Scientist: The target is a BFN domain-containing protein from Halobacteria, with this sequence: MTDPTESAHYIEIDEETEVRSEDAAVTVRRIRTPKGERLELRTDDDVLRADALGLESLSWQDLDVFSEFLGRDYALAERSESDADDDVDCEFTLSNEYADIVVRSIESPAGDRLIVEAPKKQFSIRVDAEGLAALAAQDTSIFSEFLETPHGPGGHAH

The starting design is a 73-residue minibinder: MLEEIEALMRIVLPRLNPEQREFFMRRMMLLYNIYEDKVDENGGEASEEILEEYYEMILRVLRAILKELEASQ

Predicted structure:
Amino acid sequence: MTDPTESAHYIEIDEETEVRSEDAAVTVRRIRTPKGERLELRTDDDVLRADALGLESLSWQDLDVFSEFLGRDYALAERSESDADDDVDCEFTLSNEYADIVVRSIESPAGDRLIVEAPKKQFSIRVDAEGLAALAAQDTSIFSEFLETPHGPGGHAH
Amino acid sequence: MLEEIEALMRIVLPRLNPEQREFFMRRMMLLYNIYEDKVDENGGEASEEILEEYYEMILRVLRAILKELEASQ
């Protein structure tokens, strides 16, 4: 008898990092399944998984989307031209038939960040631990909403 | 819900140009992956709530596309 884990429900976790702040910690993983690659965001209370298309739709959001999740203004320190001075802890990719995504975690004096990039589309978003935790608490259908608002509040794709 | 989805697809799909069709396929793949992930999290079973949510997401996309087509044509 062969190994039953070779069935259609095999899950492999091959990349893992953590994004932390004083108030939140999120474990970020790449999941390989027979149905494709997913990014997993995990907190003590919540788990969210997104495919490459969902991540692409996230990459073009305005940070104000997190204000709705948190019920308060969400802001990060402004991006600086010294992003290259940040310490990249982990970098990996996800892809499917429609999207190619680069994920990076960084450690900096301003706190840990996750960067989600869609290089072919030239979109990028940077999110801290509190933003990621708020996202992890959302229903997975949030990515359907992101897809419909590709350039932030008030816009729709043409 | 399935009847409305089928009716909307018959109206929408023939009117899409190749770029719009590609975007439609991306939307449908995203929705299917969301659905499959929810089924997996529910022990491999598609509950009525999971199916209804999936169908509602599809309807929302189709209605948005139809509205966009009517505005541009």
């Amino acid at each position: 008898m062969t190994d039953p884990t070779e069935s259609a429900h095999y899950i492999e976790i091959d990349e893992e990092t953590e994004v932390r702040s004083e108030d939140a910690a999120v474990t970020v993983r790449r999941i390989r399944t027979p149905k494709g690659e997913r990014l997993e965001l995990r907190t003590d209370d919540d788990v969210l998984r997104a495919d490459a298309l969902g991540l692409e739709s996230l990459s073009w959001q305005d940070l104000d989307v997190f204000s709705e999740f948190l019920g308060r203004d969400y802001a990060l320190a402004e991006r600086s031209e010294s992003d290259a001075d940040d310490d990249v802890d982990c970098e990996f990719t996800l892809s499917n038939e429609y999207a190619d995504i680069v994920v990076r975690s960084i450690e900096s004096p301003a706190g840990d960040r996750l960067i989600v990039e869609a290089p072919k589309k030239q979109f990028s978003i940077r999110v801290d631990a509190e933003g990621l935790a708020a996202l992890a608490a959302q229903d997975t259908s949030i990515f359907s909403e992101f897809l419909e608002t590709p350039h932030g509040p008030g816009g729709h794709a043409h | 819900m399935l009847e409305e989805i089928e009716a909307l697809m018959r109206i929408v799909l023939p009117r899409l140009n190749p770029e719009q069709r590609e975007f439609f396929m991306r939307r449908m793949m995203l929705l299917y992956n969301i659905y499959e992930d929810k089924v997996d999290e529910n022990g491999g079973e598609a509950s009525e709530e999971i199916l209804e949510e999936y169908y509602e997401m599809i309807l929302r996309v189709l209605r948005a596309i139809l509205k966009e087509l009517e505005a541009s044509q």

How does it sit on the target?

Colleague: Mostly along its second helix. Binder Glu22, Met25, Arg26 and Met29 gather around target Tyr98, while binder Leu30 rests on the target's hydrophobic Leu53, Phe143 and Leu147. Further along, binder Asn33, Asp37 and Lys38 make polar links to target Asp51, Arg38 and Asp139, respectively. All structures and binding effects here come from computation, with nothing measured.

Scientist: Each variant is made from the best design so far, the parent sequence, and compared with it. Binder Glu68, in helix 3, has no lasting target contact. Is E68T good or bad for binding?

Colleague: Bad, as predicted by the models. Thr68 makes no lasting contact either. Binder Arg26 gains a hydrogen bond to the backbone of target Tyr98, but binder Phe23 and Asn33 lose packing. Nothing at position 68 itself explains this.

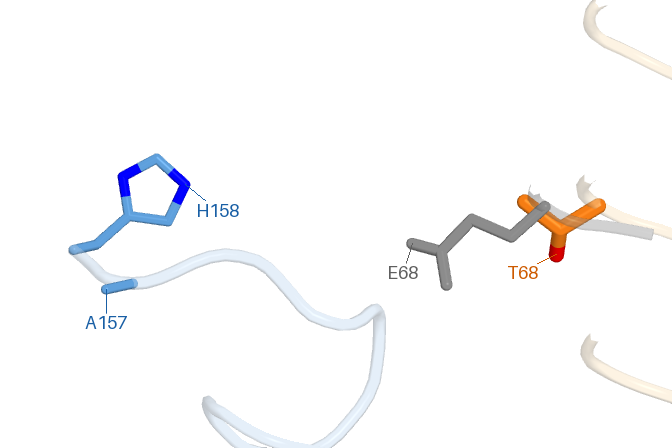
E68T with target Ala157 and His158, showing the old side chain in gray, the new in orange and target residues in blue. Only one of the repeated predictions is pictured each time, with dashes for its possible hydrogen bonds; the text goes by what most predictions agree on, which may be fewer bonds.

Scientist: Binder Ile34, in helix 2, lies against target Thr140 and Ser141. Does I34R send binding up, down, or leave it flat?

Colleague: Predicted binding goes far down, and the binder cannot be placed reliably. A long, charged side chain probably fits poorly where a compact hydrophobic one sits.

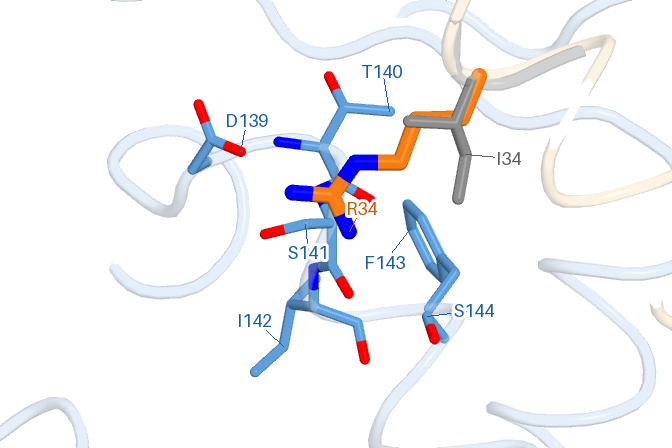
I34R laid onto the parent's pose, with target Asp139 through Ser144.

Scientist: Binder Asp37, also in helix 2, forms a salt bridge with target Arg38. Is D37G beneficial, detrimental, or neutral?

Colleague: Detrimental, in the prediction. Gly37 has no stable contact, and binder Met29 leaves target Leu53. Losing the charge pair is a likely cost, and glycine may also loosen the helix.

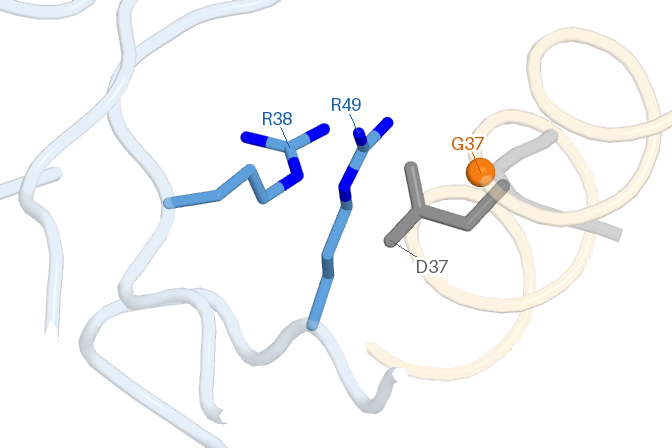
D37G with target Arg38 and Arg49.

Scientist: Beside that bridge, binder Glu36 touches target Lys35. Do E36D and D37E together strengthen or weaken the complex?

Colleague: They weaken the modelled complex. Binder Asp36 and Glu37 form salt bridges with target Lys35 and Arg38, respectively, yet packing on Arg38 is lost at binder positions 33 and 37. Side-chain length may matter as well as charge, though neither swap is isolated.

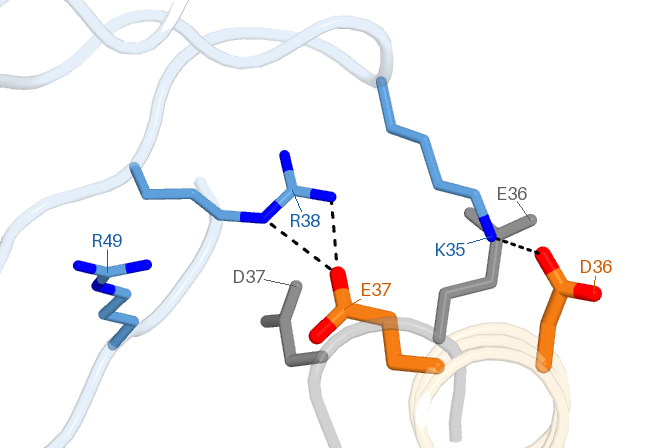
E36D and D37E with target Lys35, Arg38 and Arg49.

Scientist: In helix 2, binder Arg27 touches target Leu147 and pairs with target Glu148, while binder Leu30 covers the hydrophobic patch. Would R27V with L30M make the binder better?

Colleague: Probably not; the prediction looks worse. Both new residues keep the hydrophobic contacts, but valine cannot form the salt bridge. The pose shifts, with binder Phe23 moving from target Leu147 to Pro153. Either swap could be responsible.

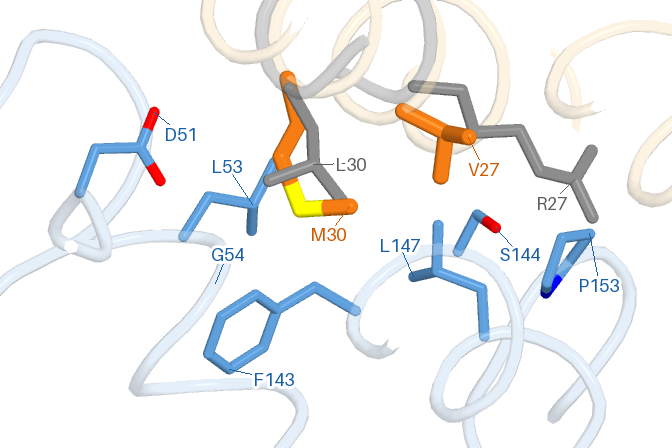
R27V and L30M with target Leu53, Phe143, Leu147 and Pro153.

Scientist: Back at binder Glu68, which lacks a target partner, is E68Q good or bad?

Colleague: Bad for predicted binding. Gln68 also lacks a partner, while binder Phe23, Asn33 and Ile34 each lose some packing. How the swap would cause that is unclear.

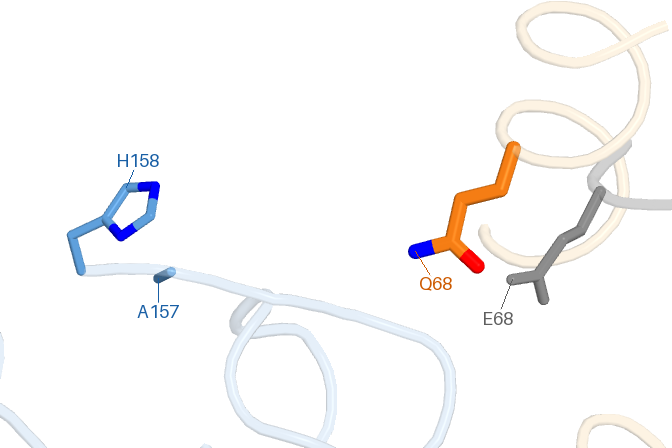
E68Q with target Ala157 and His158.

Scientist: Binder Ala7 sits in helix 1, off the interface. Up, down, or flat for A7R?

Colleague: Predicted binding is about flat. Arg7 does not engage the target either, which probably explains it. The starting design remains the parent sequence.

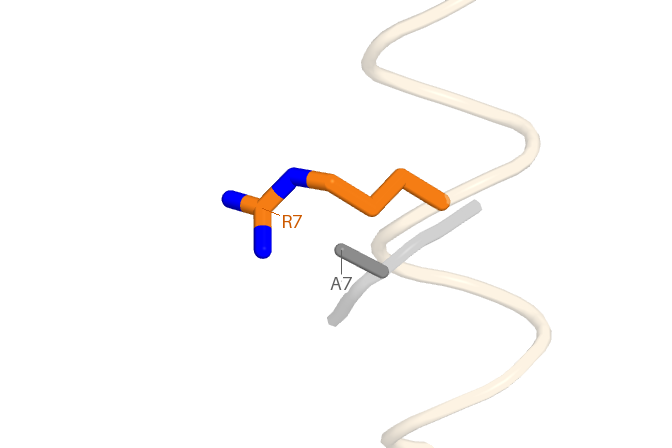
A7R, with no target residue near enough to draw.

Scientist: In helix 3, binder Glu53 is near the like-charged target Asp139, and binder Met57 touches target Ser141. Which label fits E53F with M57K: beneficial, detrimental, or neutral?

Colleague: The computed effect is detrimental. Binder Phe53 settles against target Ser141 and binder Lys57 hydrogen-bonds to target Ser144, but binder Phe23 loses target Leu147. Any relief from charge repulsion seems outweighed, though the swaps' effects cannot be separated.

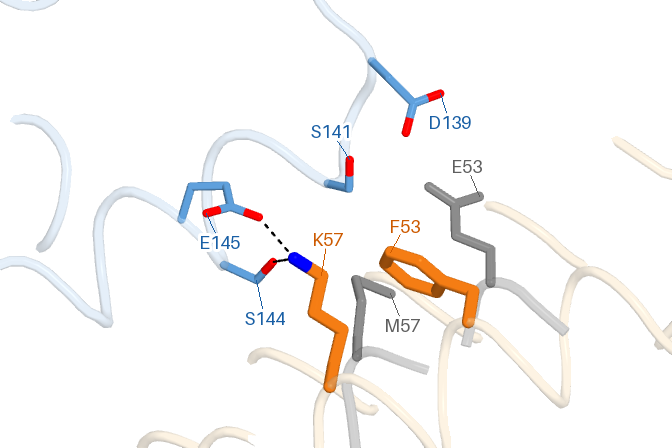
E53F and M57K with target Asp139, Ser141, Ser144 and Glu145.

Scientist: D37F puts an aromatic ring where binder Asp37 pairs with target Arg38. Does it strengthen or weaken the complex?

Colleague: It is predicted to weaken it greatly, and no dependable pose emerges. A bulky, uncharged ring is probably a poor substitute for a carboxylate facing arginine.

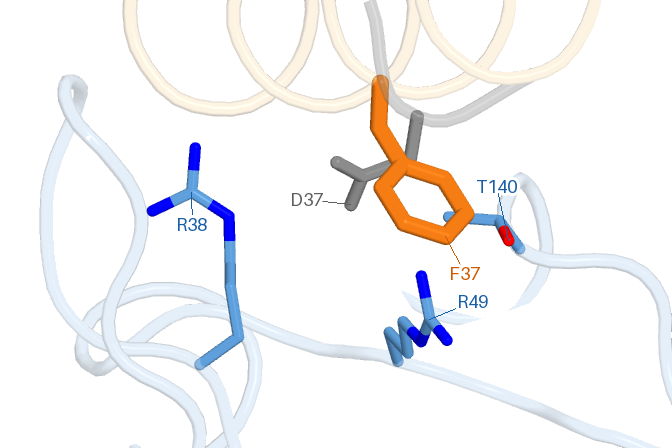
D37F with target Arg38, Arg49 and Thr140.

Scientist: D37N keeps the size of that salt-bridging aspartate but removes its charge. Would it make the binder better?

Colleague: Probably not; it looks far worse, again without a trustworthy predicted pose. This suggests that charge matters here, although it leaves unexplained why glycine does less harm.

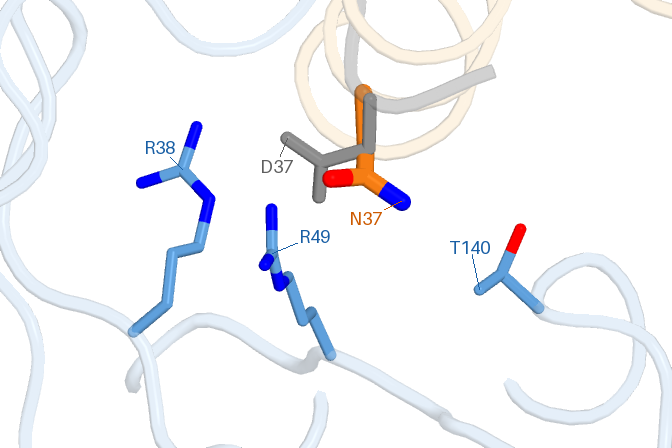
D37N with target Arg38, Arg49 and Thr140.

Scientist: Binder Arg26, in helix 2, touches target Leu53 and Tyr98, close to the target's positive Lys121. Good or bad for binding: R26K?

Colleague: Good, by the prediction, so this becomes the parent sequence. Binder Lys26 keeps target Tyr98, drops Leu53 and remains near Lys121. Its slimmer tip may fit more easily, but the contacts show no clear cause.

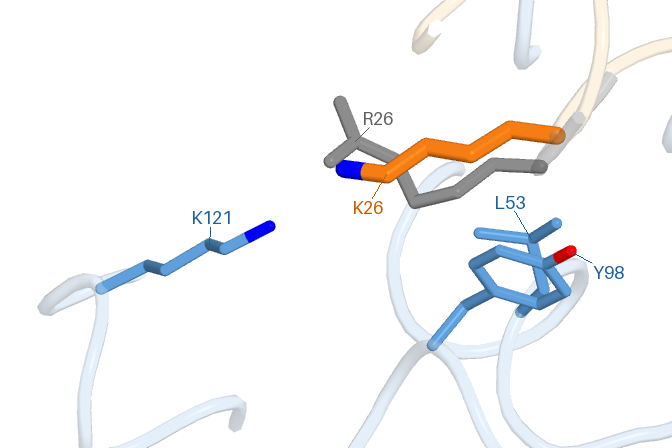
R26K with target Leu53, Tyr98 and Lys121.

Scientist: In this new parent, binder Glu68 still has no regular target contact. Does binding go up, down, or stay flat with E68F?

Colleague: Far down, in the model. Phe68 finds no steady partner, while binder Phe23 loses target Leu147 and binder Arg27 loses its bridge to target Glu148. Since threonine and glutamine also fare worse, the glutamate may help indirectly, perhaps through helix stability or overall charge.

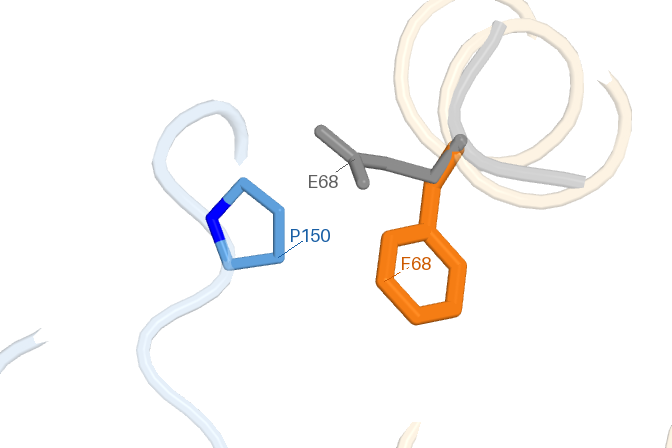
E68F with target Pro150, the old binder laid onto the new pose.

Scientist: Binder Lys26 lies on target Tyr98, near target Lys121. Is K26N beneficial, detrimental, or neutral?

Colleague: It is predicted to be detrimental. Binder Asn26 touches target Leu53 and Tyr98 and removes the like-charge pairing, but the pose shifts and binder Arg27 loses its salt bridge. Lysine may offer a better balance of reach and bulk than asparagine or arginine.

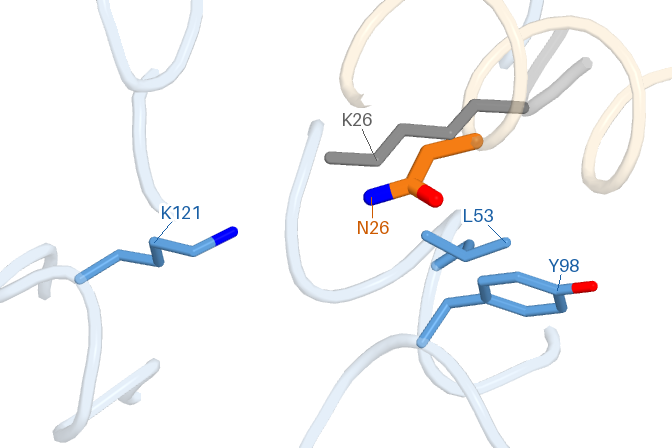
K26N with target Leu53, Tyr98 and Lys121.

Scientist: In the parent sequence, binder Met29 of helix 2 now touches only target Tyr98. Does M29A strengthen or weaken the complex?

Colleague: It strengthens the predicted complex and is carried forward with R26K. Ala29 still meets that tyrosine. Alanine favors helices and may supply the contact without the cost of ordering a long, flexible side chain.

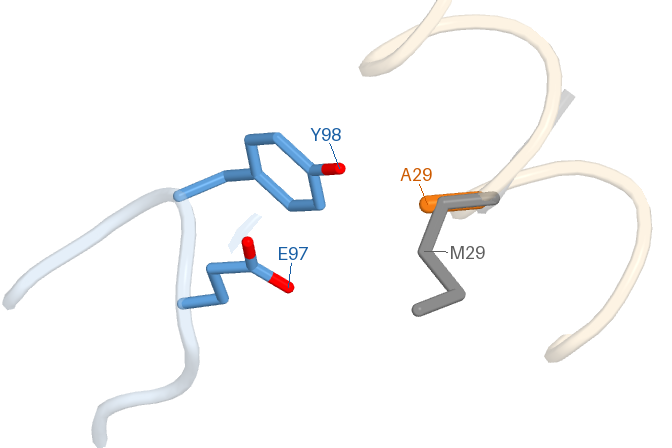
M29A with target Glu97 and Tyr98.

Scientist: Next door, binder Leu30 now rests on target Phe143 and Leu147. Would L30H improve the binder?

Colleague: Probably not; the prediction is far worse. His30 keeps both contacts and hydrogen-bonds to target Asp51, while binder Ile34 loses target Ser141. The new bond probably cannot repay placing a polar ring on a hydrophobic patch.

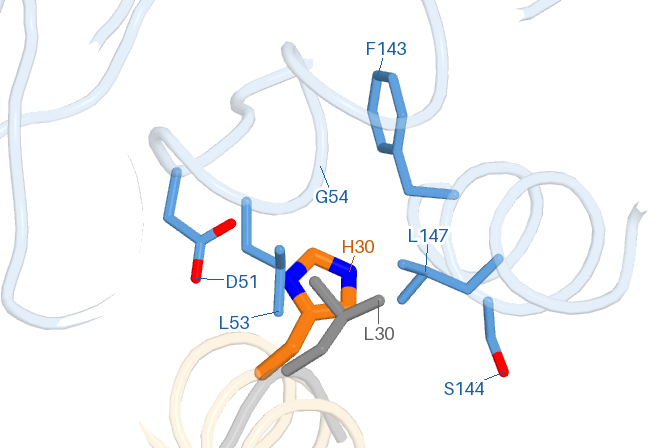
L30H with target Asp51, Leu53, Phe143 and Leu147.

Scientist: In helix 2, binder Asn33 touches target Arg38 and hydrogen-bonds to target Asp51, while binder Ile34 meets target Thr140 and Ser141. Up, down, or flat for N33G with I34L?

Colleague: Computed binding goes sharply down. Binder Gly33 only grazes target Arg38, and binder Leu34 keeps just target Thr140. The lost hydrogen bond, a more flexible helix and leucine's different shape could all contribute.

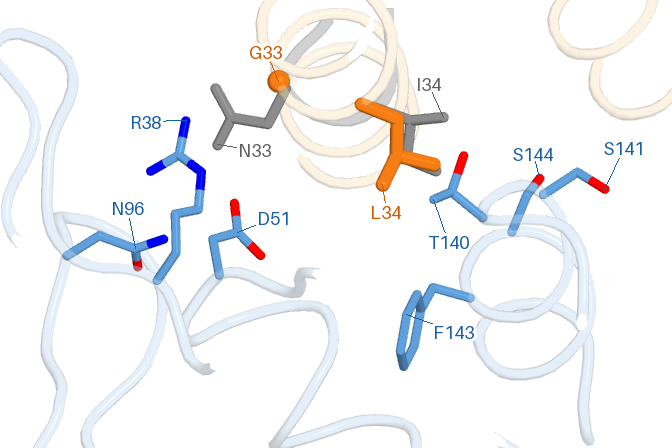
N33G and I34L with target Arg38, Asp51, Thr140 and Ser141.

Scientist: Binder Glu53 still sits near the negative target Asp139. Is E53Y good or bad?

Colleague: Bad, according to the model. Tyr53 hydrogen-bonds to target Asp139 and the backbone of target Ser141, but binder Ile34 loses its contact with that serine. As with phenylalanine here, a ring may gain local contacts while disturbing how helix 2 sits.

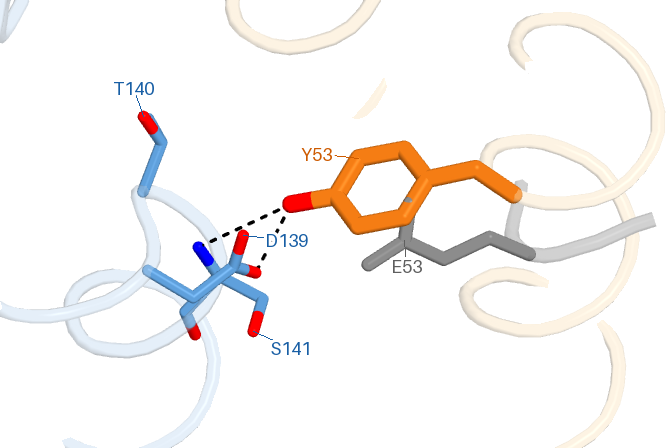
E53Y with target Asp139, Thr140 and Ser141.

Scientist: Binder Glu41, in helix 2, just brushes target Thr140, and binder Arg60, in helix 3, has no persistent contact. Is E41L with R60D beneficial, detrimental, or neutral?

Colleague: Beneficial in the prediction, and both join the parent sequence. Binder Leu41 lies against the target's strand residues Val47 and Arg49, and binder Asp37 also reaches Arg49. Binder Asp60 has no steady partner, and binder Met57 leaves target Ser141. The new hydrophobic packing may help, but so may the charge change at 60.

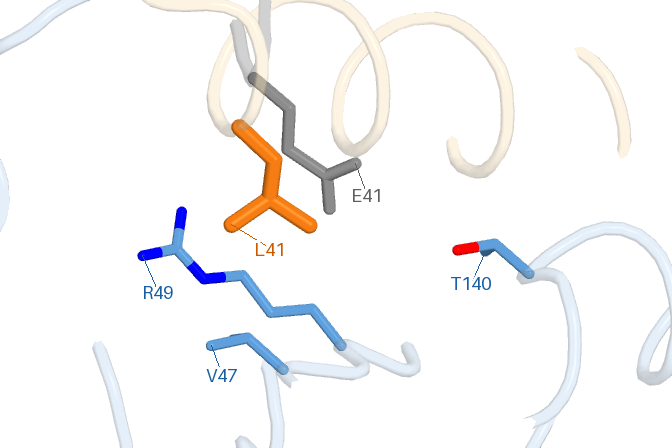
E41L with target Val47, Arg49 and Thr140.

Scientist: Binder Lys26 now touches target Leu53 and Tyr98, and binder Leu41 covers target Val47 and Arg49. Do K26H and L41K strengthen or weaken the complex?

Colleague: They are predicted to weaken it severely, leaving no reliable pose. Binder Lys41 might repel target Arg49, and histidine may lack lysine's reach at 26, but neither can be singled out.

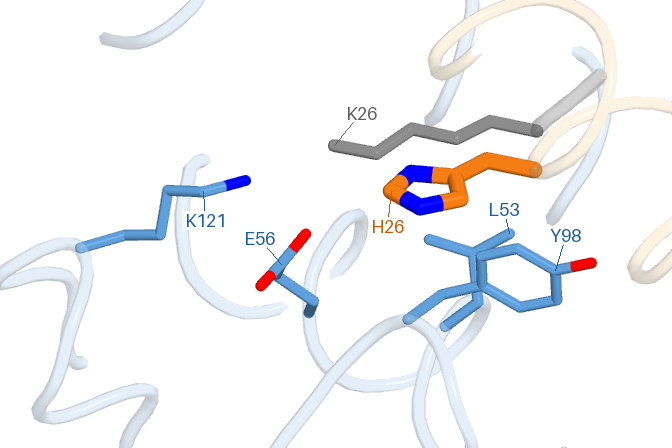
K26H with target Leu53, Glu56, Tyr98 and Lys121.

Scientist: Which design is best overall?

Colleague: The one carrying R26K, M29A, E41L and R60D. It is predicted to be far better than the start, with a confidently modelled interface: MLEEIEALMRIVLPRLNPEQREFFMKRMALLYNIYEDKVDLNGGEASEEILEEYYEMILDVLRAILKELEASQ

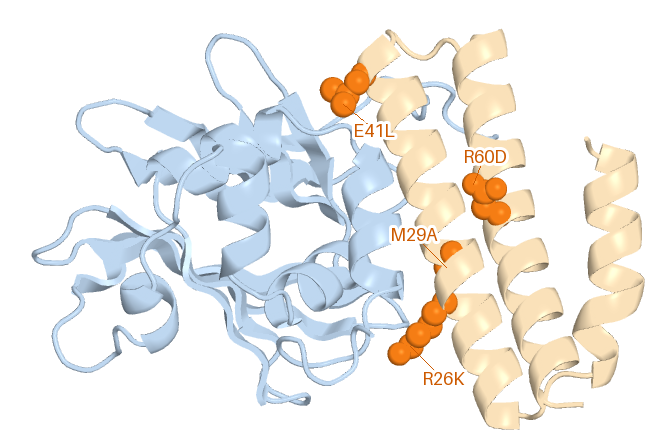
The final complex, with the target pale blue, the binder pale orange and side chains changed from the start as orange spheres.

Scientist: So what does this target want from a binder?

Colleague: The predictions favor an interface carried by helix 2, with a hydrophobic center: binder Phe23 and Leu30 against target Leu147, Leu30 also on target Phe143, and binder Ile34 against target Thr140, Ser141 and Ser144. Beside target Tyr98, they prefer lysine at binder position 26 and a small alanine at 29. Leucine at 41 extends the packing to target Val47 and Arg49, though its support comes only together with R60D.

Around that center, they favor matched polar partners: binder Arg27 with target Glu148, binder Asn33 with target Asp51 and Arg38, binder Glu36 with target Lys35, binder Lys38 with target Asp139, and especially binder Asp37 with target Arg38.

On the binder, they disfavor removing the charge at 37, histidine at 30, arginine at 34, aromatic rings at 53, and replacing Glu68 despite its lack of contact. An added hydrogen bond is no assurance of better predicted binding when existing packing along helix 2 is lost.